Researcher: The target is a ferredoxin from Nocardioides, with this sequence: MNELDNEVHVDVDTNACVGSGTCAMIDPEHFSVVDGKAQVVAERVPATEDLEDAVADCPVQALSVKR

The starting design is an 80-residue minibinder: SKTKKEIAEDSYDFYEKNAKKSLSPEDNISVDALMKSIVETADGDKVDTKKIEKLIEETDNIFAKSYGRATLYLIRKAES

A model of the two together, with the target as the first chain:
Amino acid sequence: MNELDNEVHVDVDTNACVGSGTCAMIDPEHFSVVDGKAQVVAERVPATEDLEDAVADCPVQALSVKR
Amino acid sequence: SKTKKEIAEDSYDFYEKNAKKSLSPEDNISVDALMKSIVETADGDKVDTKKIEKLIEETDNIFAKSYGRATLYLIRKAES
């Protein structure tokens, strides 16, 4: 398996996102907060433990992972 | 290089800088109270993570729980 098989797309529901920003606390390499909203730094990112924990911690479930 | 107390303090600063303006006053009261309690629990590199877990469990606010869990995650990551 190569790195592409271990990469995912993270979708951000900007209507639900309220700028809590904990994803950027947990996985700052792949998330940032801009104008009070979470953003993913790339179209596809590694499916690391940090990424999965950042998505799971979202209090409003504004983040979803697609393989 | 950061102590566990510094991790908690930086997490609280992150909340104040990035999220506080976006959350309701009621949500902010809850997050602020929990984050202060977590910071007060830490002494340099000494942190009672079980106490932090109980503080998170006793909090009913979903944003406070998220910030508490994120802070605890970072503290535990620093142990490895």

How does it sit?

Modeller: Plausible as they may look, all the structures and binding effects here are computed, not measured. Binder helix 4 runs from the target's loop residues V18, S20, P59 and V60, across T22, M25 and I26, to the acidic D50, D53 and D57. Helix 1 adds S11, F14 and A19 around target residues 20 to 25.

Researcher: What does I62K+F63W+Y67F do? Binder I62 touches target P59, F63 covers V18, S20, P59 and V60, and Y67 lies against S20, T22 and M25, hydrogen bonding to the S20 backbone.

Modeller: Computed binding goes down. The new side chains keep those neighbours, and binder S22 gains a hydrogen bond to the target's V18 backbone. But F67 has no hydroxyl to bond with S20, which may contribute. The starting design remains the parent, the best so far, on which each mutant is built.

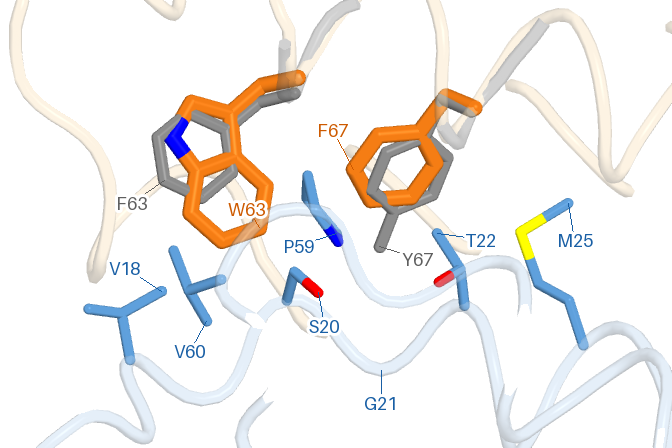
F63W and Y67F near target S20, M25 and P59, with old side chains gray, new ones orange and target residues blue. These views use one predicted model apiece and draw its polar contacts as dashes; the text counts only contacts that most of the models share.

Researcher: And F14M+A70R+Y73W? F14 rests on target G21, A24 and M25, and A70 on T22, M25 and I26. Y73 meets I26, D50 and D53, hydrogen bonding to D50.

Modeller: That is expected to reduce affinity sharply. The mutant has no reliable placement, so its contacts are unknown. Arginine may be too long and polar for alanine's largely greasy niche.

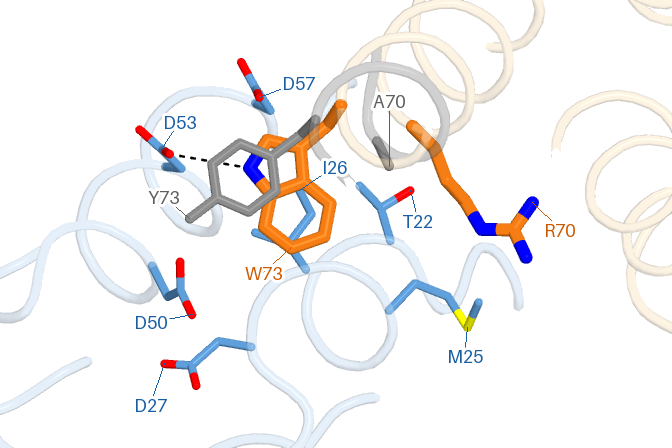
Y73W and A70R beside target M25, I26, D50 and D53.

Researcher: How about A19V+S22T+F63Y? Binder A19 touches target S20, binder S22 grazes target V18, G19 and G36, and F63 covers the loop patch around P59.

Modeller: Computed binding drops, and the docking is uncertain. Valine and threonine branch near the backbone, which helices tend to disfavor, but no contacts explain the loss.

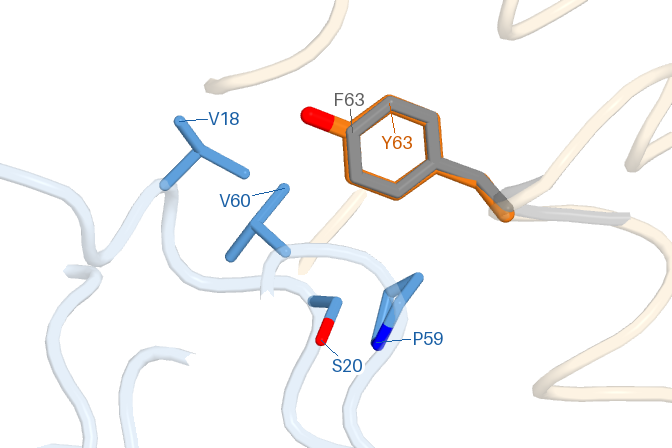
F63Y, overlaid on the parent's pose, with target V18, S20, P59 and V60.

Researcher: What about F14S+F63V+K77R? The phenylalanines lie on target M25 and P59 respectively, and K77 forms a salt bridge with target D50.

Modeller: Computed binding goes far down, leaving no trustworthy pose. Arginine keeps the charge, so I suspect the loss of two rings and their broad nonpolar faces.

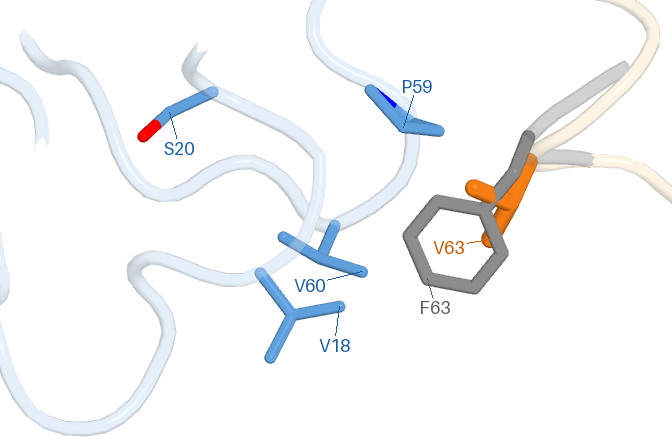
F63V beside target V18, S20, P59 and V60.

Researcher: Take A19R+I62D+Y73W. The old residues meet target S20, P59 and the I26, D50, D53 patch, respectively.

Modeller: A large reduction in affinity is expected, with the placement unresolved. Aspartate brings negative charge toward an acidic target, and tryptophan may be too wide at 73. Either could matter.

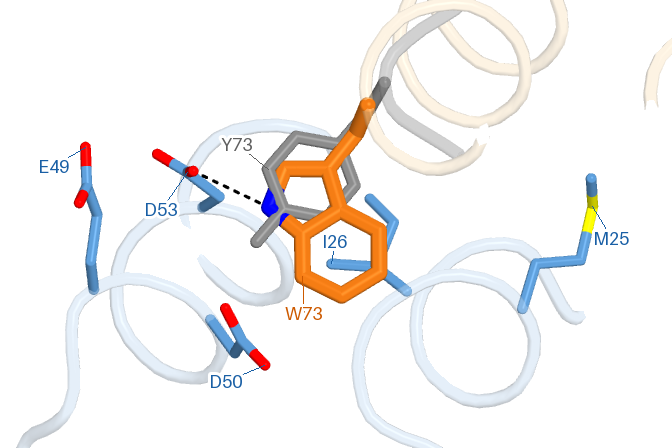
Y73W near target I26, D50 and D53.

Researcher: And F14Y+R69Y+L74Y? F14 and L74 both touch target M25, while R69 pairs with target D57.

Modeller: Down goes computed binding, steeply, and no dependable pose emerges. Tyrosine cannot replace arginine's salt bridge, and the larger side chains might crowd M25.

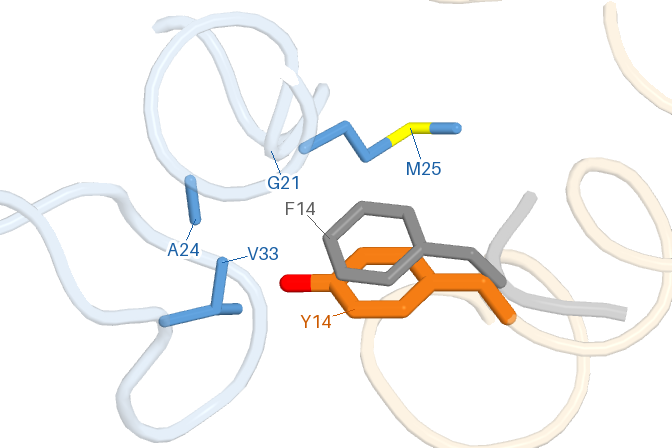
F14Y near target G21, A24 and M25.

Researcher: What happens with A19T+F63L+A70K? A19 sits by target S20, F63 on the loop patch, and A70 against target T22, M25 and I26.

Modeller: This mutant is expected to reduce affinity greatly. Its position is unclear, but leucine gives up a flat ring, and lysine could force a charge against nonpolar side chains.

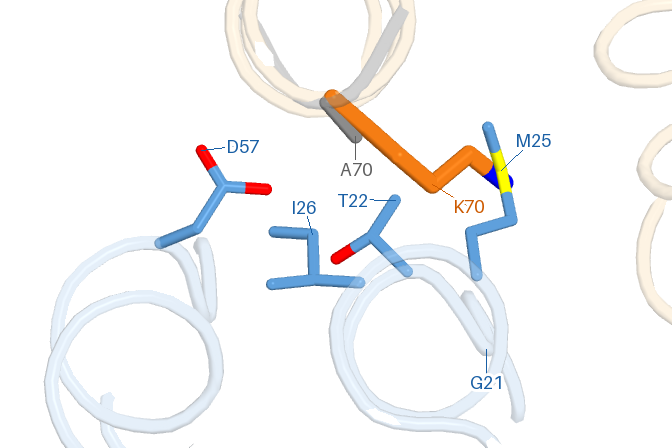
A70K, superimposed on the parent's pose, with target T22, M25 and I26.

Researcher: Consider F63R+Y67W+A70P. Along helix 4, these positions cover target P59, the S20 backbone and I26, among others.

Modeller: Computed binding falls a long way, without a credible pose. Proline probably disrupts the main binding helix, and the other mutations remove a nonpolar ring and a hydrogen-bonding hydroxyl.

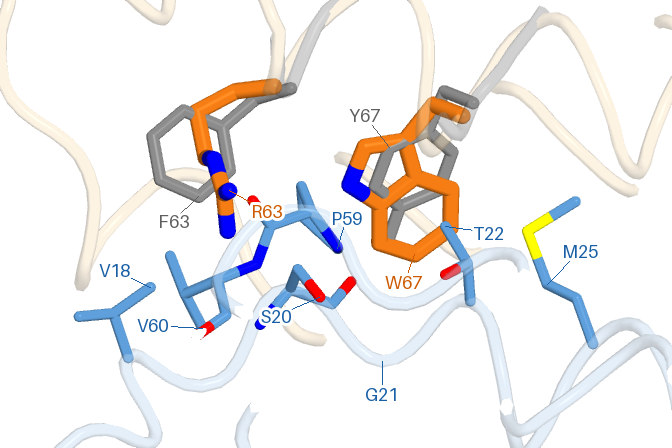
Y67W and F63R, laid onto the parent's pose, near target S20, M25 and P59.

Researcher: And A70L+T71V+K77R? A70 nestles against target T22, M25 and I26, T71 only brushes M25, and K77 pairs with D50.

Modeller: Expect much reduced affinity, with no settled binding geometry. Leucine is nonpolar, so if position 70 is responsible, size is a likelier problem than charge alone.

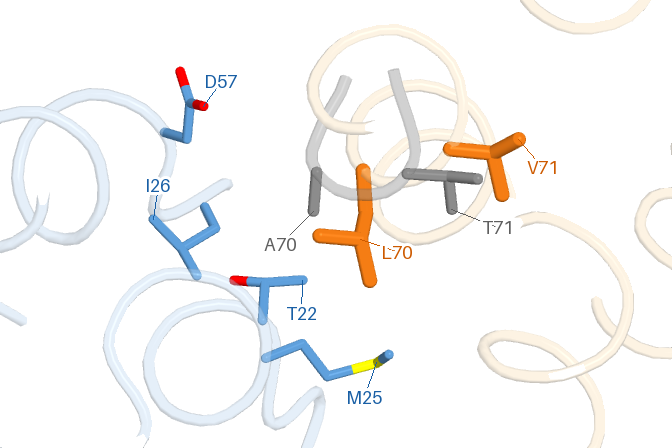
A70L and T71V beside target T22, M25 and I26.

Researcher: What of A19F+L23A+F63Y? A19 touches target S20, L23 skims V18, and F63 contacts V18, S20, P59 and V60.

Modeller: Computed binding goes up, and this mutant becomes the parent. F19 reaches target V18 as well as S20, while Y63 keeps V18, P59 and V60, and A23 makes no lasting contact. Binder R69 adds a hydrogen bond to the target's D57 backbone, though F14 loses target A24. F63Y also appeared in a losing mutant, so the new ring over the loop is a tempting explanation, but it is not isolated from L23A.

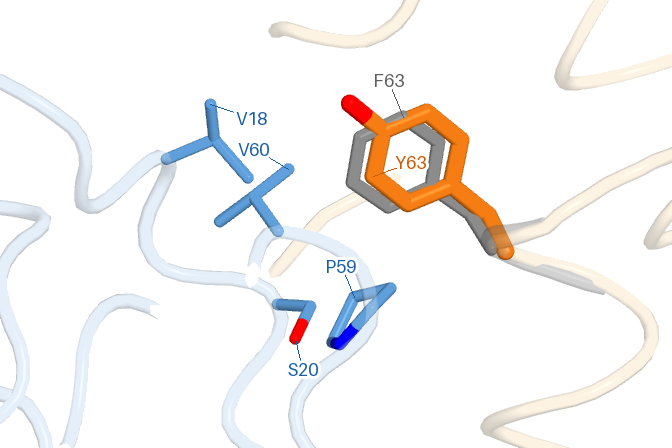
F63Y with target V18, S20, P59 and V60.

Researcher: From that parent, what does F19M+R69M+A70V do? F19 covers target V18 and S20, R69 holds D57 by charge and hydrogen bond, and A70 faces T22, M25 and I26.

Modeller: It is expected to reduce affinity severely, and the pose is in doubt. Methionine cannot pair with D57, the ring at 19 is gone, and even valine may be too bulky at 70.

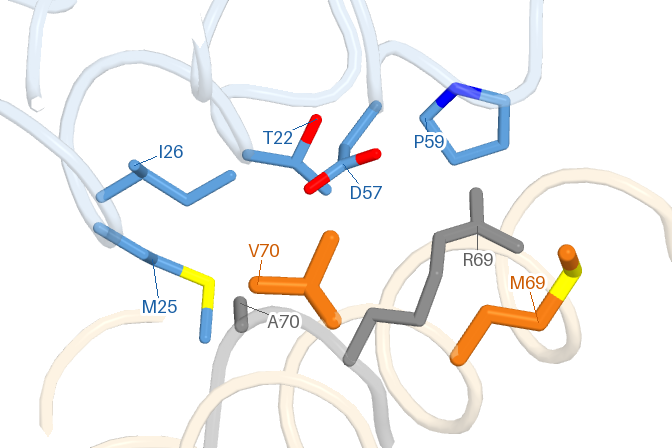
A70V and R69M near target T22, M25, I26 and D57.

Researcher: How does F14L+Y63R+T71E fare? F14 lies on target G21 and M25, Y63 on V18, P59 and V60, and T71 at the fringe of M25.

Modeller: There is a big drop in computed binding, with no convincing placement. Removing two rings and adding charges beside nonpolar target residues is a plausible cause.

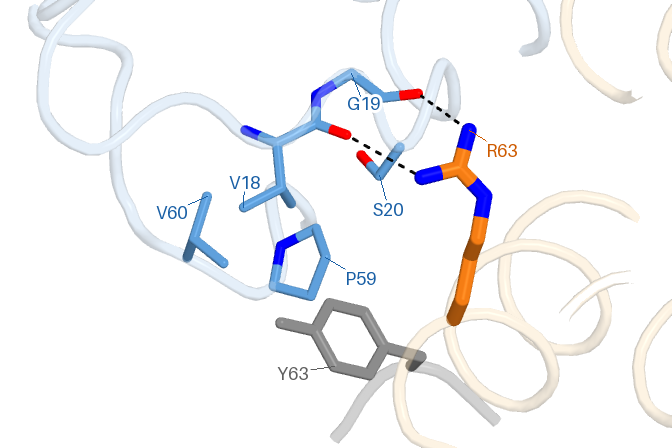
Y63R beside target V18, P59 and V60.

Researcher: And N18Q+I62L+S66Y? Binder N18 grazes target G19 and S20. I62 and S66 touch target P59, and S66 hydrogen bonds to T22 and to D57, including its backbone.

Modeller: Affinity is expected to be greatly reduced, and the geometry is undetermined. The first two mutations are conservative, so I suspect tyrosine, whose hydroxyl sits too far out to replace serine's.

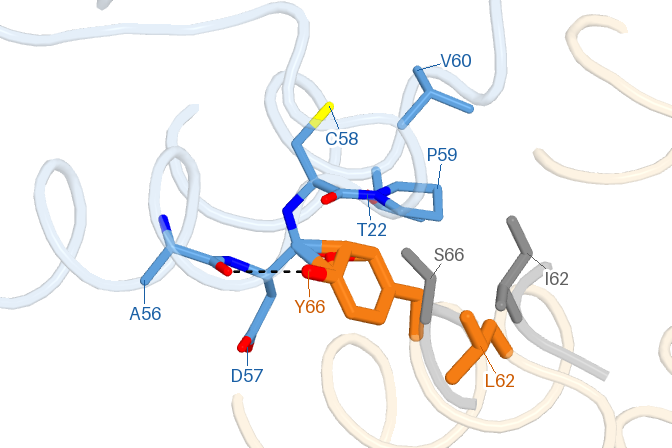
S66Y and I62L near target T22, D57 and P59.

Researcher: What about F19G+I62K+S66T? F19 lies over target V18 and S20, I62 on P59, and S66 between T22 and D57.

Modeller: Computed binding goes down heavily, again without a reliable pose. Glycine removes the ring and may loosen helix 1. Threonine keeps a hydroxyl, but its extra methyl might not fit.

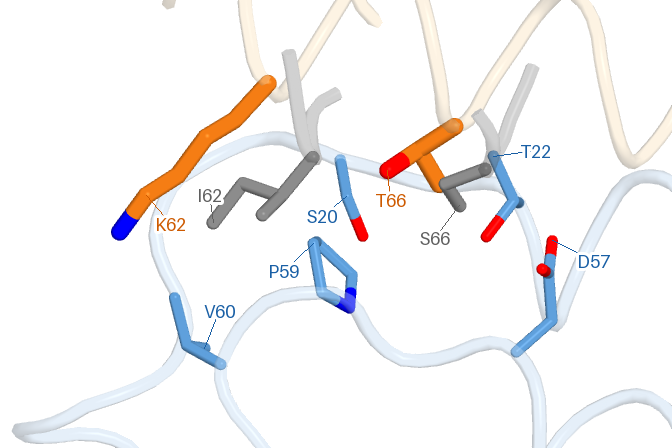
S66T and I62K near target T22, D57 and P59.

Researcher: And I62Y+Y63R+A70Y? I62 and Y63 share target P59, and A70 sits against T22, M25 and I26.

Modeller: The expected reduction in affinity is large. No pose can be trusted, but a ring at 70 could prop the helix off the target, while 63 loses its aromatic face.

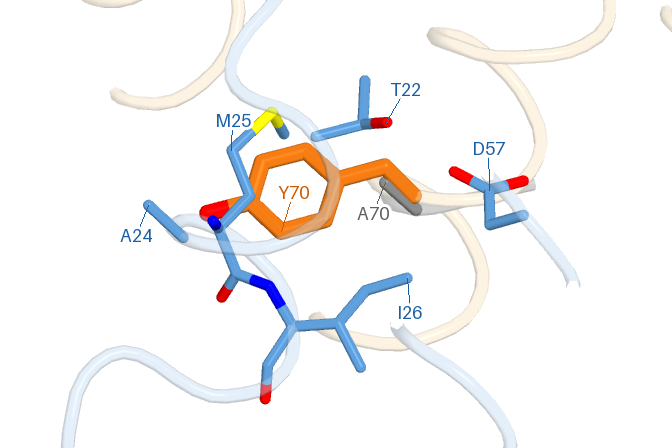
A70Y, placed on the parent's pose, with target T22, M25 and I26.

Researcher: What does F19Y+Y73F+L74I do? F19 touches target V18 and S20, Y73 meets I26 and D53 and hydrogen bonds to D50, and L74 rests on M25.

Modeller: It is expected to enhance affinity, making this the new parent. Y19 adds target G19 to its contacts, F73 keeps I26 and D53 but releases D50, and I74 stays on M25. Binder K77 now lies against D50 as well as pairing with it. Wider loop coverage or a closer lysine could explain the gain, and the hydroxyl at 73 seems dispensable in this combination.

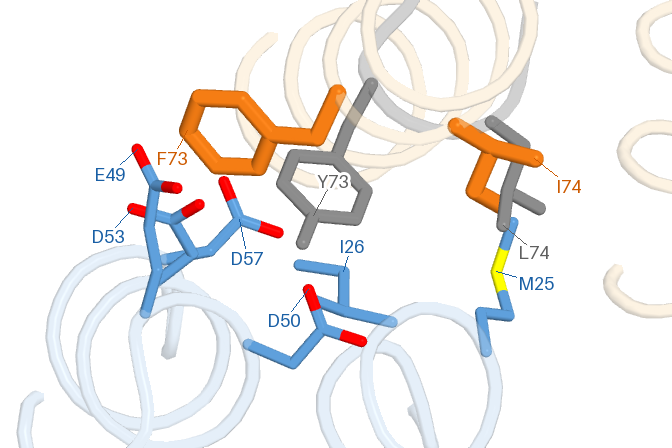
Y73F and L74I near target M25, I26, D50 and D53.

Researcher: Which design is best overall?

Modeller: That one, carrying A19Y+L23A+F63Y+Y73F+L74I relative to the start. Its computed binding is far higher than the starting design's, and its modelled interface is confident. Its sequence is: SKTKKEIAEDSYDFYEKNYKKSASPEDNISVDALMKSIVETADGDKVDTKKIEKLIEETDNIYAKSYGRATLFIIRKAES

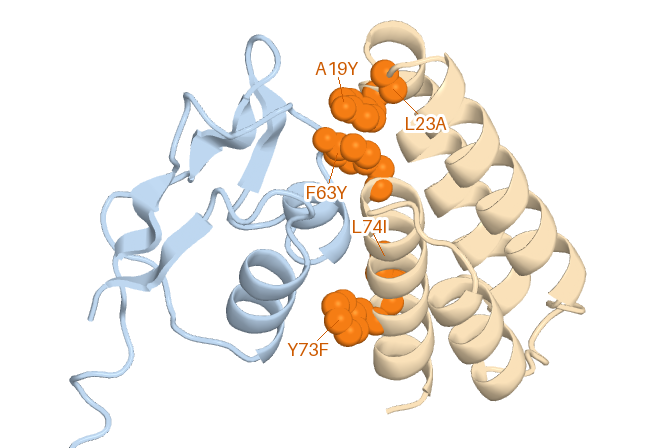
The final complex, with the target pale blue, the binder pale orange and side chains that differ from the start as orange spheres.

Researcher: So what does this target want from a binder?

Modeller: The predictions favor aromatic rings around a small centre, though the mutations come in groups, so individual preferences are inferences. On the binder, that means tyrosine or phenylalanine at 19 over target V18 and S20, at 63 on P59 and V60, and at 73 on I26 and D53. F14 and an aliphatic residue at 74 cover target M25, and I62 rests on P59.

At the centre, they favor alanine at 70, serine at 66 bonding to target T22 and D57, and tyrosine at 67 bonding to the S20 backbone. Positive R69 and K77 complement target D57 and D50. Avoid enlarging 66 or 70, putting tryptophan at 73, stripping the rings from 14, 19 or 63, neutralizing 69, or placing charges on the nonpolar patches.